Researcher: The target is a putative PIN family toxin component of a toxin-antitoxin system, from the PVC group, possibly a single domain of it: MRLVVDTNLIVSGLIWGGTPFQLLTRIECGQDILFVSRDMLLELQNVLNYPKIASVLARRHVSWDDLVRWAIEKSTLIVPKPLPNTVISEDPSDDKFLACAKACCADFLVSGDRHLLKLRVWERIPIVSASDYIKFKI

The starting design is this minibinder: MSKEEKKRKKKKKILGKILDLLIAAAEEASSDDDDDDDGGVTAIKFSENAEAREKLNELAALSSTPSSSALFRKLMKRFGFYDDYKRLQ

Computed backbone of the complex, before any changes:
């Protein structure tokens, strides 16, 4: 499947595991294709440098740049057009996932964000949780 | 500035150059014409750009992890997910 994945979901899977990690395992094994944009990779870099996240990485002897390198190597970069209007008024920074999903003709946008999930479908792209996606593919 | 902050800044700079290279490659591949964009796909894999690969190797040289595949196995073992991963196979 062609996927766009919420940045916080990627971080959750890489650091804390669970269903988000099962999703990342599918990407690692080539079962799903992850699409990212520049803004998504920059957001990933910023989140991995938050003090709480950085301390978890340090305790586990994992550097933030290794995780970003994994994301770059296991994904396809897309250059999206800006959306003409704000879609997620509550958090306009989430529009970058919608823009990327539209640009790559994603099969799914996978997110844990309530504001994205409440759209259910946007421009024919289903927006689902990681657990719902994994249940669909199993 | 501290040694650690200089190293972090260097890594961020290399990452920025990788993204610039990948974006430039995607824009070049999507347009043979000078017309407005009304259908071109602007997608690029890191593995398809030799300059980006060289820069990513430069970033990896600042790290002890040799490859993304080794990194992911390391993450599985360090976070205790390896047995769960094996059960999903």
């Amino acid at each position: 499947m062609r996927l766009v994945v919420d940045t916080n979901l990627i971080v959750s899977g890489l650091i804390w595991g669970g269903t988000p990690f099962q999703l990342l395992t599918r990407i690692e094994c080539g079962q799903d294709i992850l699409f990212v944009s520049r803004d998504m990779l920059l957001e990933l870099q910023n989140v991995l440098n938050y003090p709480k996240i950085a301390s978890v990485l340090a305790r586990r002897h994992v550097s933030w740049d290794d995780l970003v390198r994994w994301a770059i190597e296991k994904s396809t970069l897309i250059v999206p057009k800006p959306l003409p209007n704000t879609v997620i008024s509550e958090d306009p920074s989430d529009d970058k996932f919608l823009a990327c999903a539209k640009a790559c003709c994603a099969d799914f946008l996978v997110s844990g964000d309530r504001h994205l999930l409440k759209l259910r479908v946007w421009e024919r792209i289903p927006i689902v949780s990681a657990s719902d996606y994994i249940k669909f593919k199993i | 500035m501290s040694k650690e902050e200089k190293k972090r800044k260097k890594k961020k700079k290399i990452l920025g150059k990788i993204l610039d290279l990948l974006i430039a490659a995607a824009e070049e591949a999507s347009s043979d014409d000078d017309d407005d964009d009304d259908g071109g796909v602007t997608a690029i894999k890191f593995s398809e750009n030799a300059e980006a690969r060289e820069k990513l190797n430069e970033l990896a040289a600042l790290s002890s992890t040799p490859s993304s595949s080794a990194l992911f196995r390391k993450l599985m073992k360090r976070f205790g997910f390896y047995d769960d991963y094996k059960r999903l196979q």

Where do they meet?

Modeller: The binder's first helix lies along the target's Arg38, Leu42, Trp64 and Val68, and a loop pairs with the target strand at Leu77. The second helix meets target Arg69, while the third and fourth cover a surface around target Phe21, Thr25 and Trp70. All structures and binding effects here are computed estimates, untested by experiment.

Researcher: Can K11D/S68Y be regarded as beneficial for engaging the target?

Modeller: No, it is predicted to be highly detrimental, and no reliable pose emerges. Binder Lys11, in the first helix, normally rests on target Trp64 and forms a salt bridge with Asp65. Ser68, in the third, sits against target Trp70 and hydrogen-bonds to Glu73. Aspartate could repel Asp65 and tyrosine could crowd its site, but their effects cannot be separated.

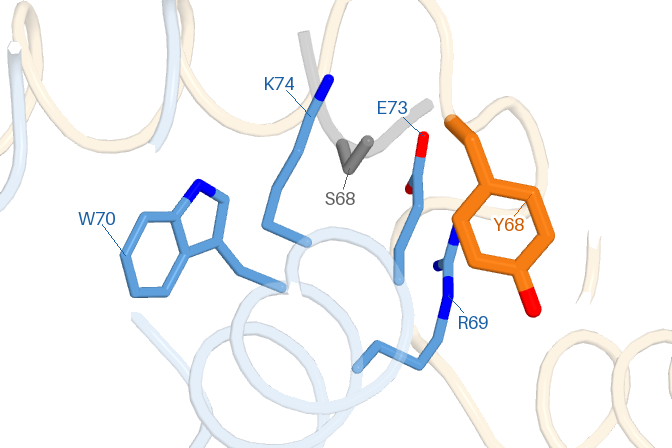
S68Y near target Arg69, Trp70, Glu73 and Lys74, with the old side chain gray, the new one orange and target residues blue. Here and below, any dashes link polar atoms that lie close in one sampled model; the text follows the consensus of the predictions, so the two can differ.

Researcher: What is the expected outcome of E27P relative to the running best, still the starting design?

Modeller: Binding is likely impaired. Binder Glu27 only grazes target Val79, and proline makes no lasting contact. With so little lost directly, the likelier cause is proline disturbing the first helix, since it cannot donate a backbone hydrogen bond.

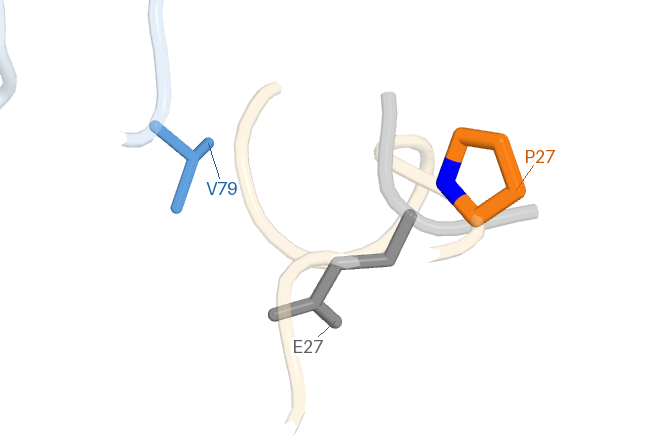
E27P beside target Val79.

Researcher: Does T42V weaken binding?

Modeller: No, predicted binding looks unaffected. Threonine and valine have similar shapes, and at this binder loop position both just brush target Leu77, Ile78 and Val79. The hydroxyl seems dispensable.

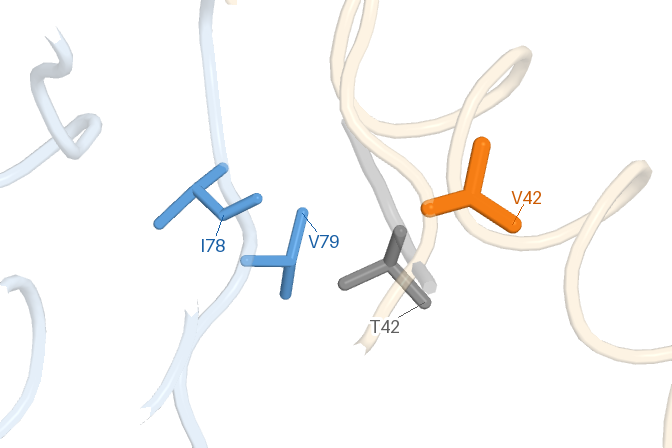
T42V beside target Ile78 and Val79.

Researcher: I'm curious whether Y85S holds the target more firmly than the running best does.

Modeller: No, about as firmly in the predictions. Tyr85, in the binder's fourth helix, lies on target Thr25 and Cys29, whereas serine has no stable contact. That packing apparently contributes little.

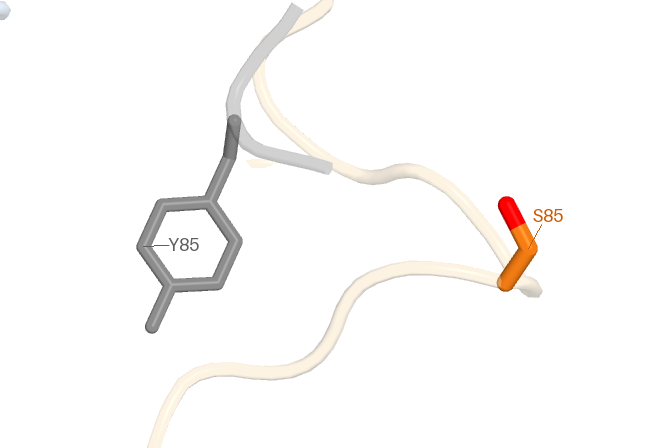
Y85S, with the old binder laid onto the new pose and no target residue close enough to draw.

Researcher: Is A43S beneficial?

Modeller: No, it is predicted to be inconsequential. Alanine in the binder loop skims target Thr76, Leu77 and Ile78, and serine settles against Ile78. Either small side chain seems to fit.

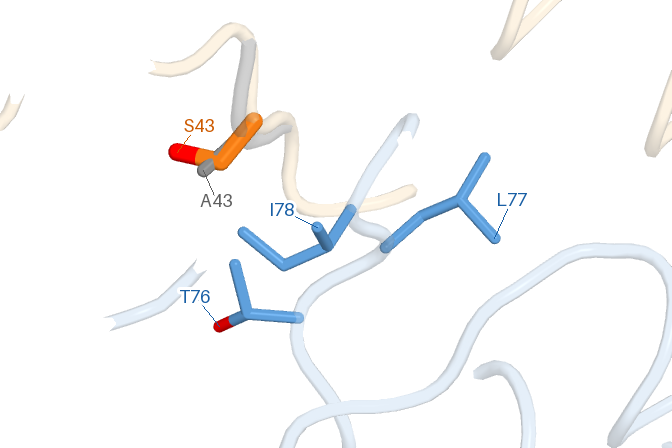
A43S beside target Thr76, Leu77 and Ile78.

Researcher: What is expected of K45E against the running best?

Modeller: Likely weaker binding. Lys45 in the binder loop lies against target Thr76, while glutamate makes only glancing contact with Ser75 and Thr76. The shorter chain may pack less well, and its negative charge may suit the neighbourhood of target Glu73 poorly.

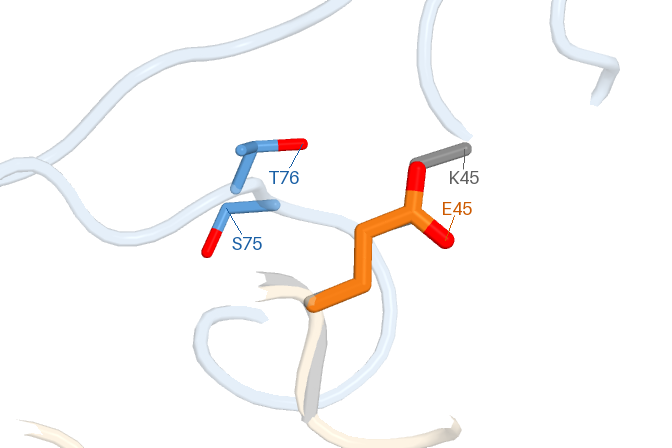
K45E beside target Ser75 and Thr76.

Researcher: Does L22Q weaken binding?

Modeller: Yes, it is predicted to. Leu22, in the binder's first helix, lightly touches target Ile72 and Leu77. Glutamine presses on Leu77, but binder Ile44 loses both its packing and its backbone hydrogen bonding there, and Lys45 leaves target Thr76. A polar group in this hydrophobic spot may unseat the loop.

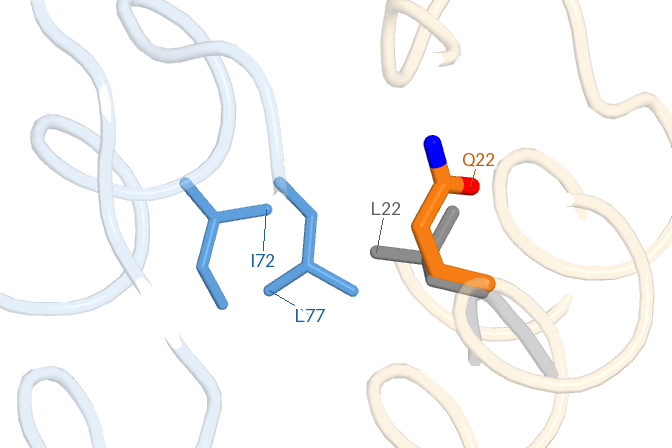
L22Q beside target Ile72 and Leu77.

Researcher: Does F72M leave the target more firmly bound?

Modeller: Yes, more firmly by prediction, so it becomes the running best. Phe72, in the binder's third helix, contacts target Phe21, Leu24, Thr25, Glu28 and Trp70. Methionine keeps these except Thr25, and binder Met76 now reaches Thr25 and Glu28. A flexible hydrophobic chain may let the helix settle better than a rigid ring does.

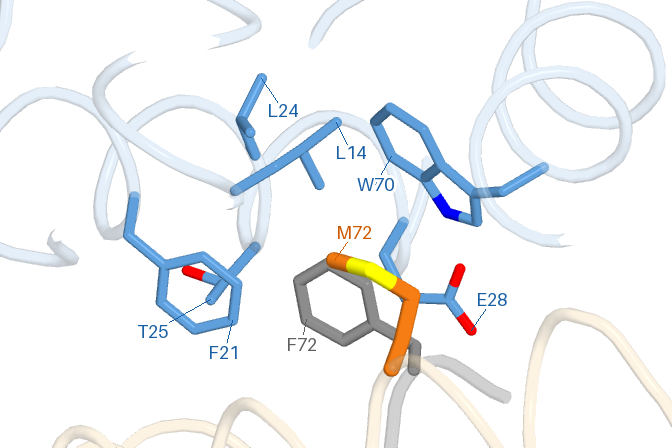
F72M among target Leu14, Phe21, Leu24, Thr25, Glu28 and Trp70.

Researcher: Can F46M be regarded as beneficial?

Modeller: No, the predicted harm is large. Phe46 in the binder loop spans target Ile72 and Glu73. Methionine keeps only Ile72, and binder Ile44 stops packing against target Leu77. A flat ring may be needed to cover this helix surface and brace the loop.

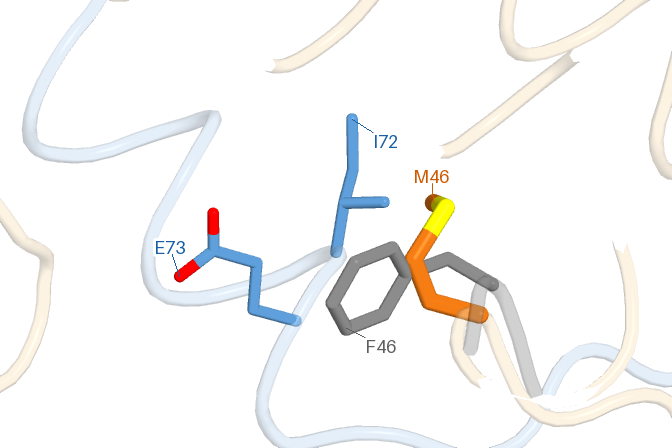
F46M beside target Ile72 and Glu73.

Researcher: What is the expected outcome of V41R?

Modeller: Likely comparable to the running best. Val41 in the binder loop rests on target Ala103. Arginine instead lies on Ile78 and hydrogen-bonds to the Val79 backbone, but brings its positive charge near target Lys81, which also gains a salt bridge with binder Asp36. The gains and costs may cancel.

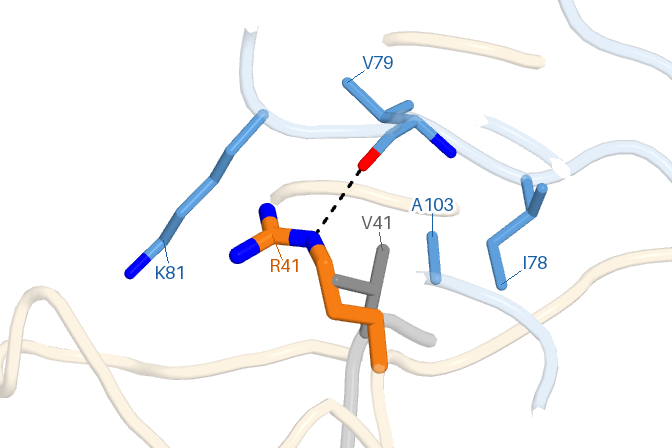
V41R near target Ile78, Val79, Lys81 and Ala103.

Researcher: Does L22M/A60Y weaken binding?

Modeller: Yes, severely, according to the predictions. Binder Met22 leans on target Leu77, which leucine only grazed. In the second helix, Tyr60 keeps alanine's contact with target Arg69 and adds a hydrogen bond to Glu73. These contacts don't explain the decline, and neither swap can be blamed individually.

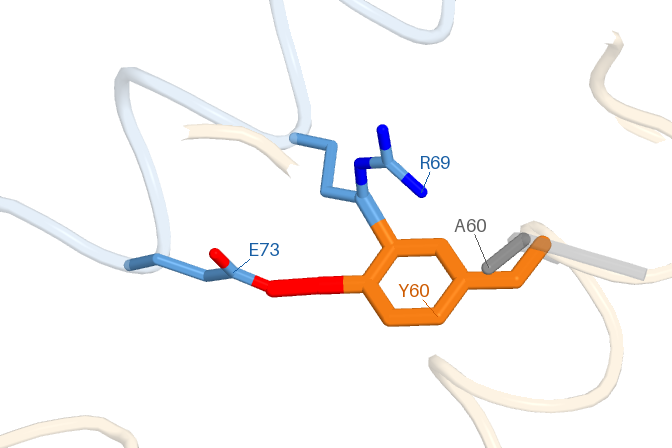
A60Y beside target Arg69 and Glu73.

Researcher: I'm curious whether D84L gives a firmer hold than the running best.

Modeller: Yes, a firmer one is predicted, and it joins F72M in the running best. Asp84, in the binder's fourth helix, has no persistent contact, whereas leucine lies on target Gln22 and Thr25. Binder Leu88 also reaches target Arg26, and Met72 trades target Leu24 for Leu14. Nonpolar packing probably anchors this helix better, even though hydrogen bonds to target Asn49 and His61 disappear elsewhere.

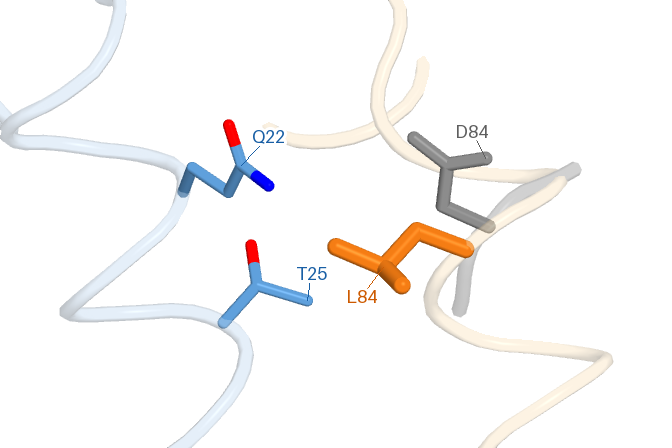
D84L beside target Gln22 and Thr25.

Researcher: Is A43L/I44V beneficial for engagement?

Modeller: No, it is predicted to be detrimental. Binder Leu43 reaches target Phe35, Thr76 and Ile78 more fully than alanine did. Val44 keeps isoleucine's backbone pairing with target Leu77 but loses its packing there. Binder Thr42 also loses backbone pairing with target Val79, which it has in the running best. Either added bulk or the shortened side chain could be loosening the loop.

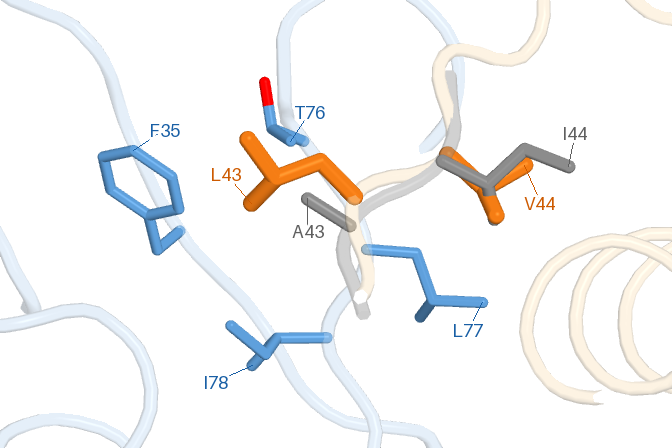
A43L/I44V beside target Phe35, Thr76, Leu77 and Ile78.

Researcher: How is K45R expected to compare with the running best?

Modeller: Likely about the same. Like lysine, arginine at this binder position lies on target Thr76, and it adds hydrogen bonds to Thr76 and the backbone of Glu73 and Ser75. These bring no evident benefit. Taken with K45E, this suggests that a long, positive side chain is enough.

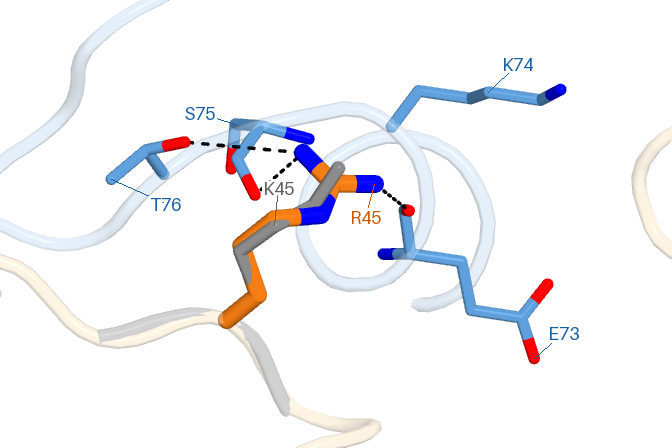
K45R beside target Glu73, Lys74, Ser75 and Thr76.

Researcher: Does L59V weaken binding?

Modeller: Yes, the predicted loss is large. Leu59, in the binder's second helix, scarcely meets target Asp65, and valine sits closer against it. However, binder Ala60 leaves target Arg69, and Thr42 loses its backbone pairing with target Val79. Valine branches near the backbone and suits helices less well, so it may disturb the binder's own packing.

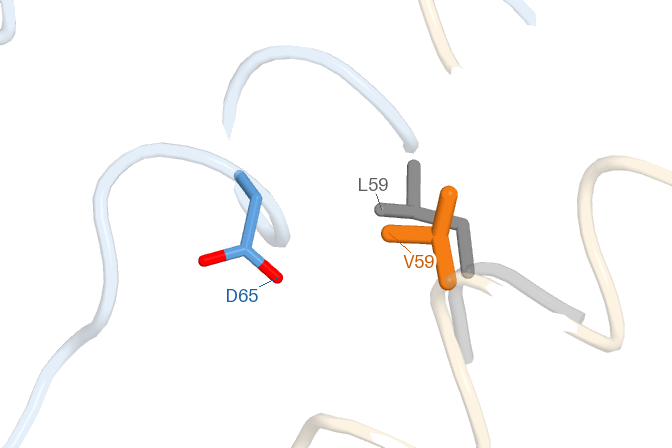
L59V beside target Asp65.

Researcher: Does F46Y/S64N leave the target bound more firmly?

Modeller: Yes, more firmly in the predictions, and both swaps enter the running best. Binder Tyr46 stays on target Glu73 but gives up phenylalanine's contact with Ile72. Loop position 64 has no lasting target contact as serine or asparagine. Nearby, binder Ser63 switches its hydrogen bond from target Asp66 to Asp65, and Leu59 settles on Asp65. Neither swap can take the credit alone, though the result fits a preference for a ring at 46.

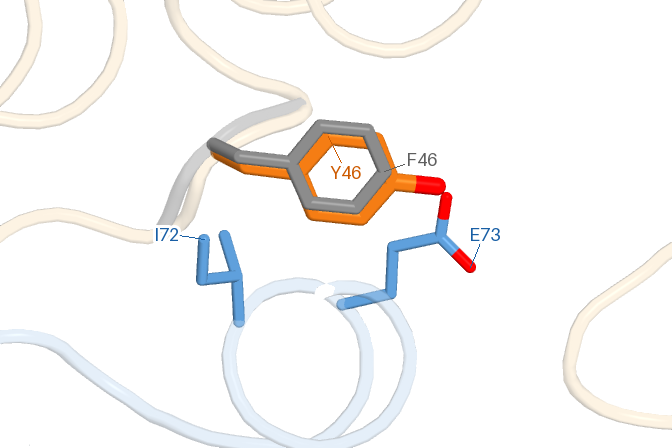
F46Y beside target Ile72 and Glu73.

Researcher: Can M72F be regarded as beneficial?

Modeller: No, it is predicted to be detrimental. Phenylalanine keeps target Phe21, Glu28 and Trp70 but loses methionine's contact with Leu14. Binder Ser68 and Ser69 also lose their hydrogen bonds to target Glu73 and Glu28. The ring may displace the third helix, and methionine is favored here in both backgrounds.

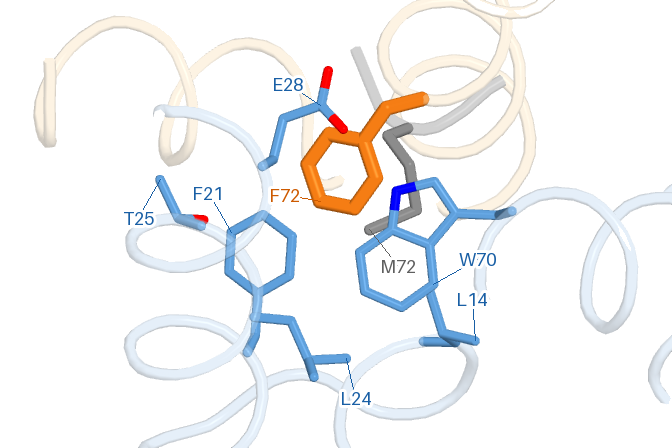
M72F among target Leu14, Phe21, Leu24, Thr25, Glu28 and Trp70.

Researcher: Which design comes out best overall?

Modeller: The one carrying F46Y/S64N/F72M/D84L, which has a confidently modelled interface and is predicted to bind far better than the start: MSKEEKKRKKKKKILGKILDLLIAAAEEASSDDDDDDDGGVTAIKYSENAEAREKLNELAALSNTPSSSALMRKLMKRFGFYDLYKRLQ

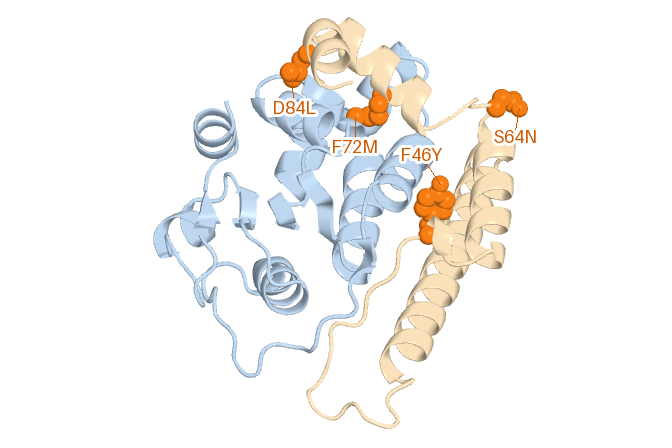
The whole final complex, with the target pale blue, the binder pale orange and side chains that differ from the start as orange spheres.

Researcher: What does this target want from a binder?

Modeller: The predictions favor nonpolar coverage of the target surface around Phe21 and Thr25, with flexible methionine at binder position 72 and leucine at 84. Binder Met76, Phe79 and Phe81 also cover this surface, though no variant probes them. Along the target strand, the predictions favor a loop that keeps its backbone pairing with Leu77 and Val79. The preferred loop has a small residue at 43, isoleucine at 44, lysine or arginine at 45 and an aromatic ring at 46. Binder positions 41, 42 and 85 tolerate the swaps tried.

In the first helix, binder Leu15, Leu19 and Ile23 supply packing, while Lys11 and Asp20 complement target Asp65 and Arg38. The predictions favor keeping leucine at binder positions 22 and 59, and avoiding proline at 27, glutamate at 45 and methionine at 46. They also disfavor K11D/S68Y, L22M/A60Y and A43L/I44V as pairs. New contacts at a swapped residue are no guarantee of better predicted binding, especially when the loop loses its hold on the strand.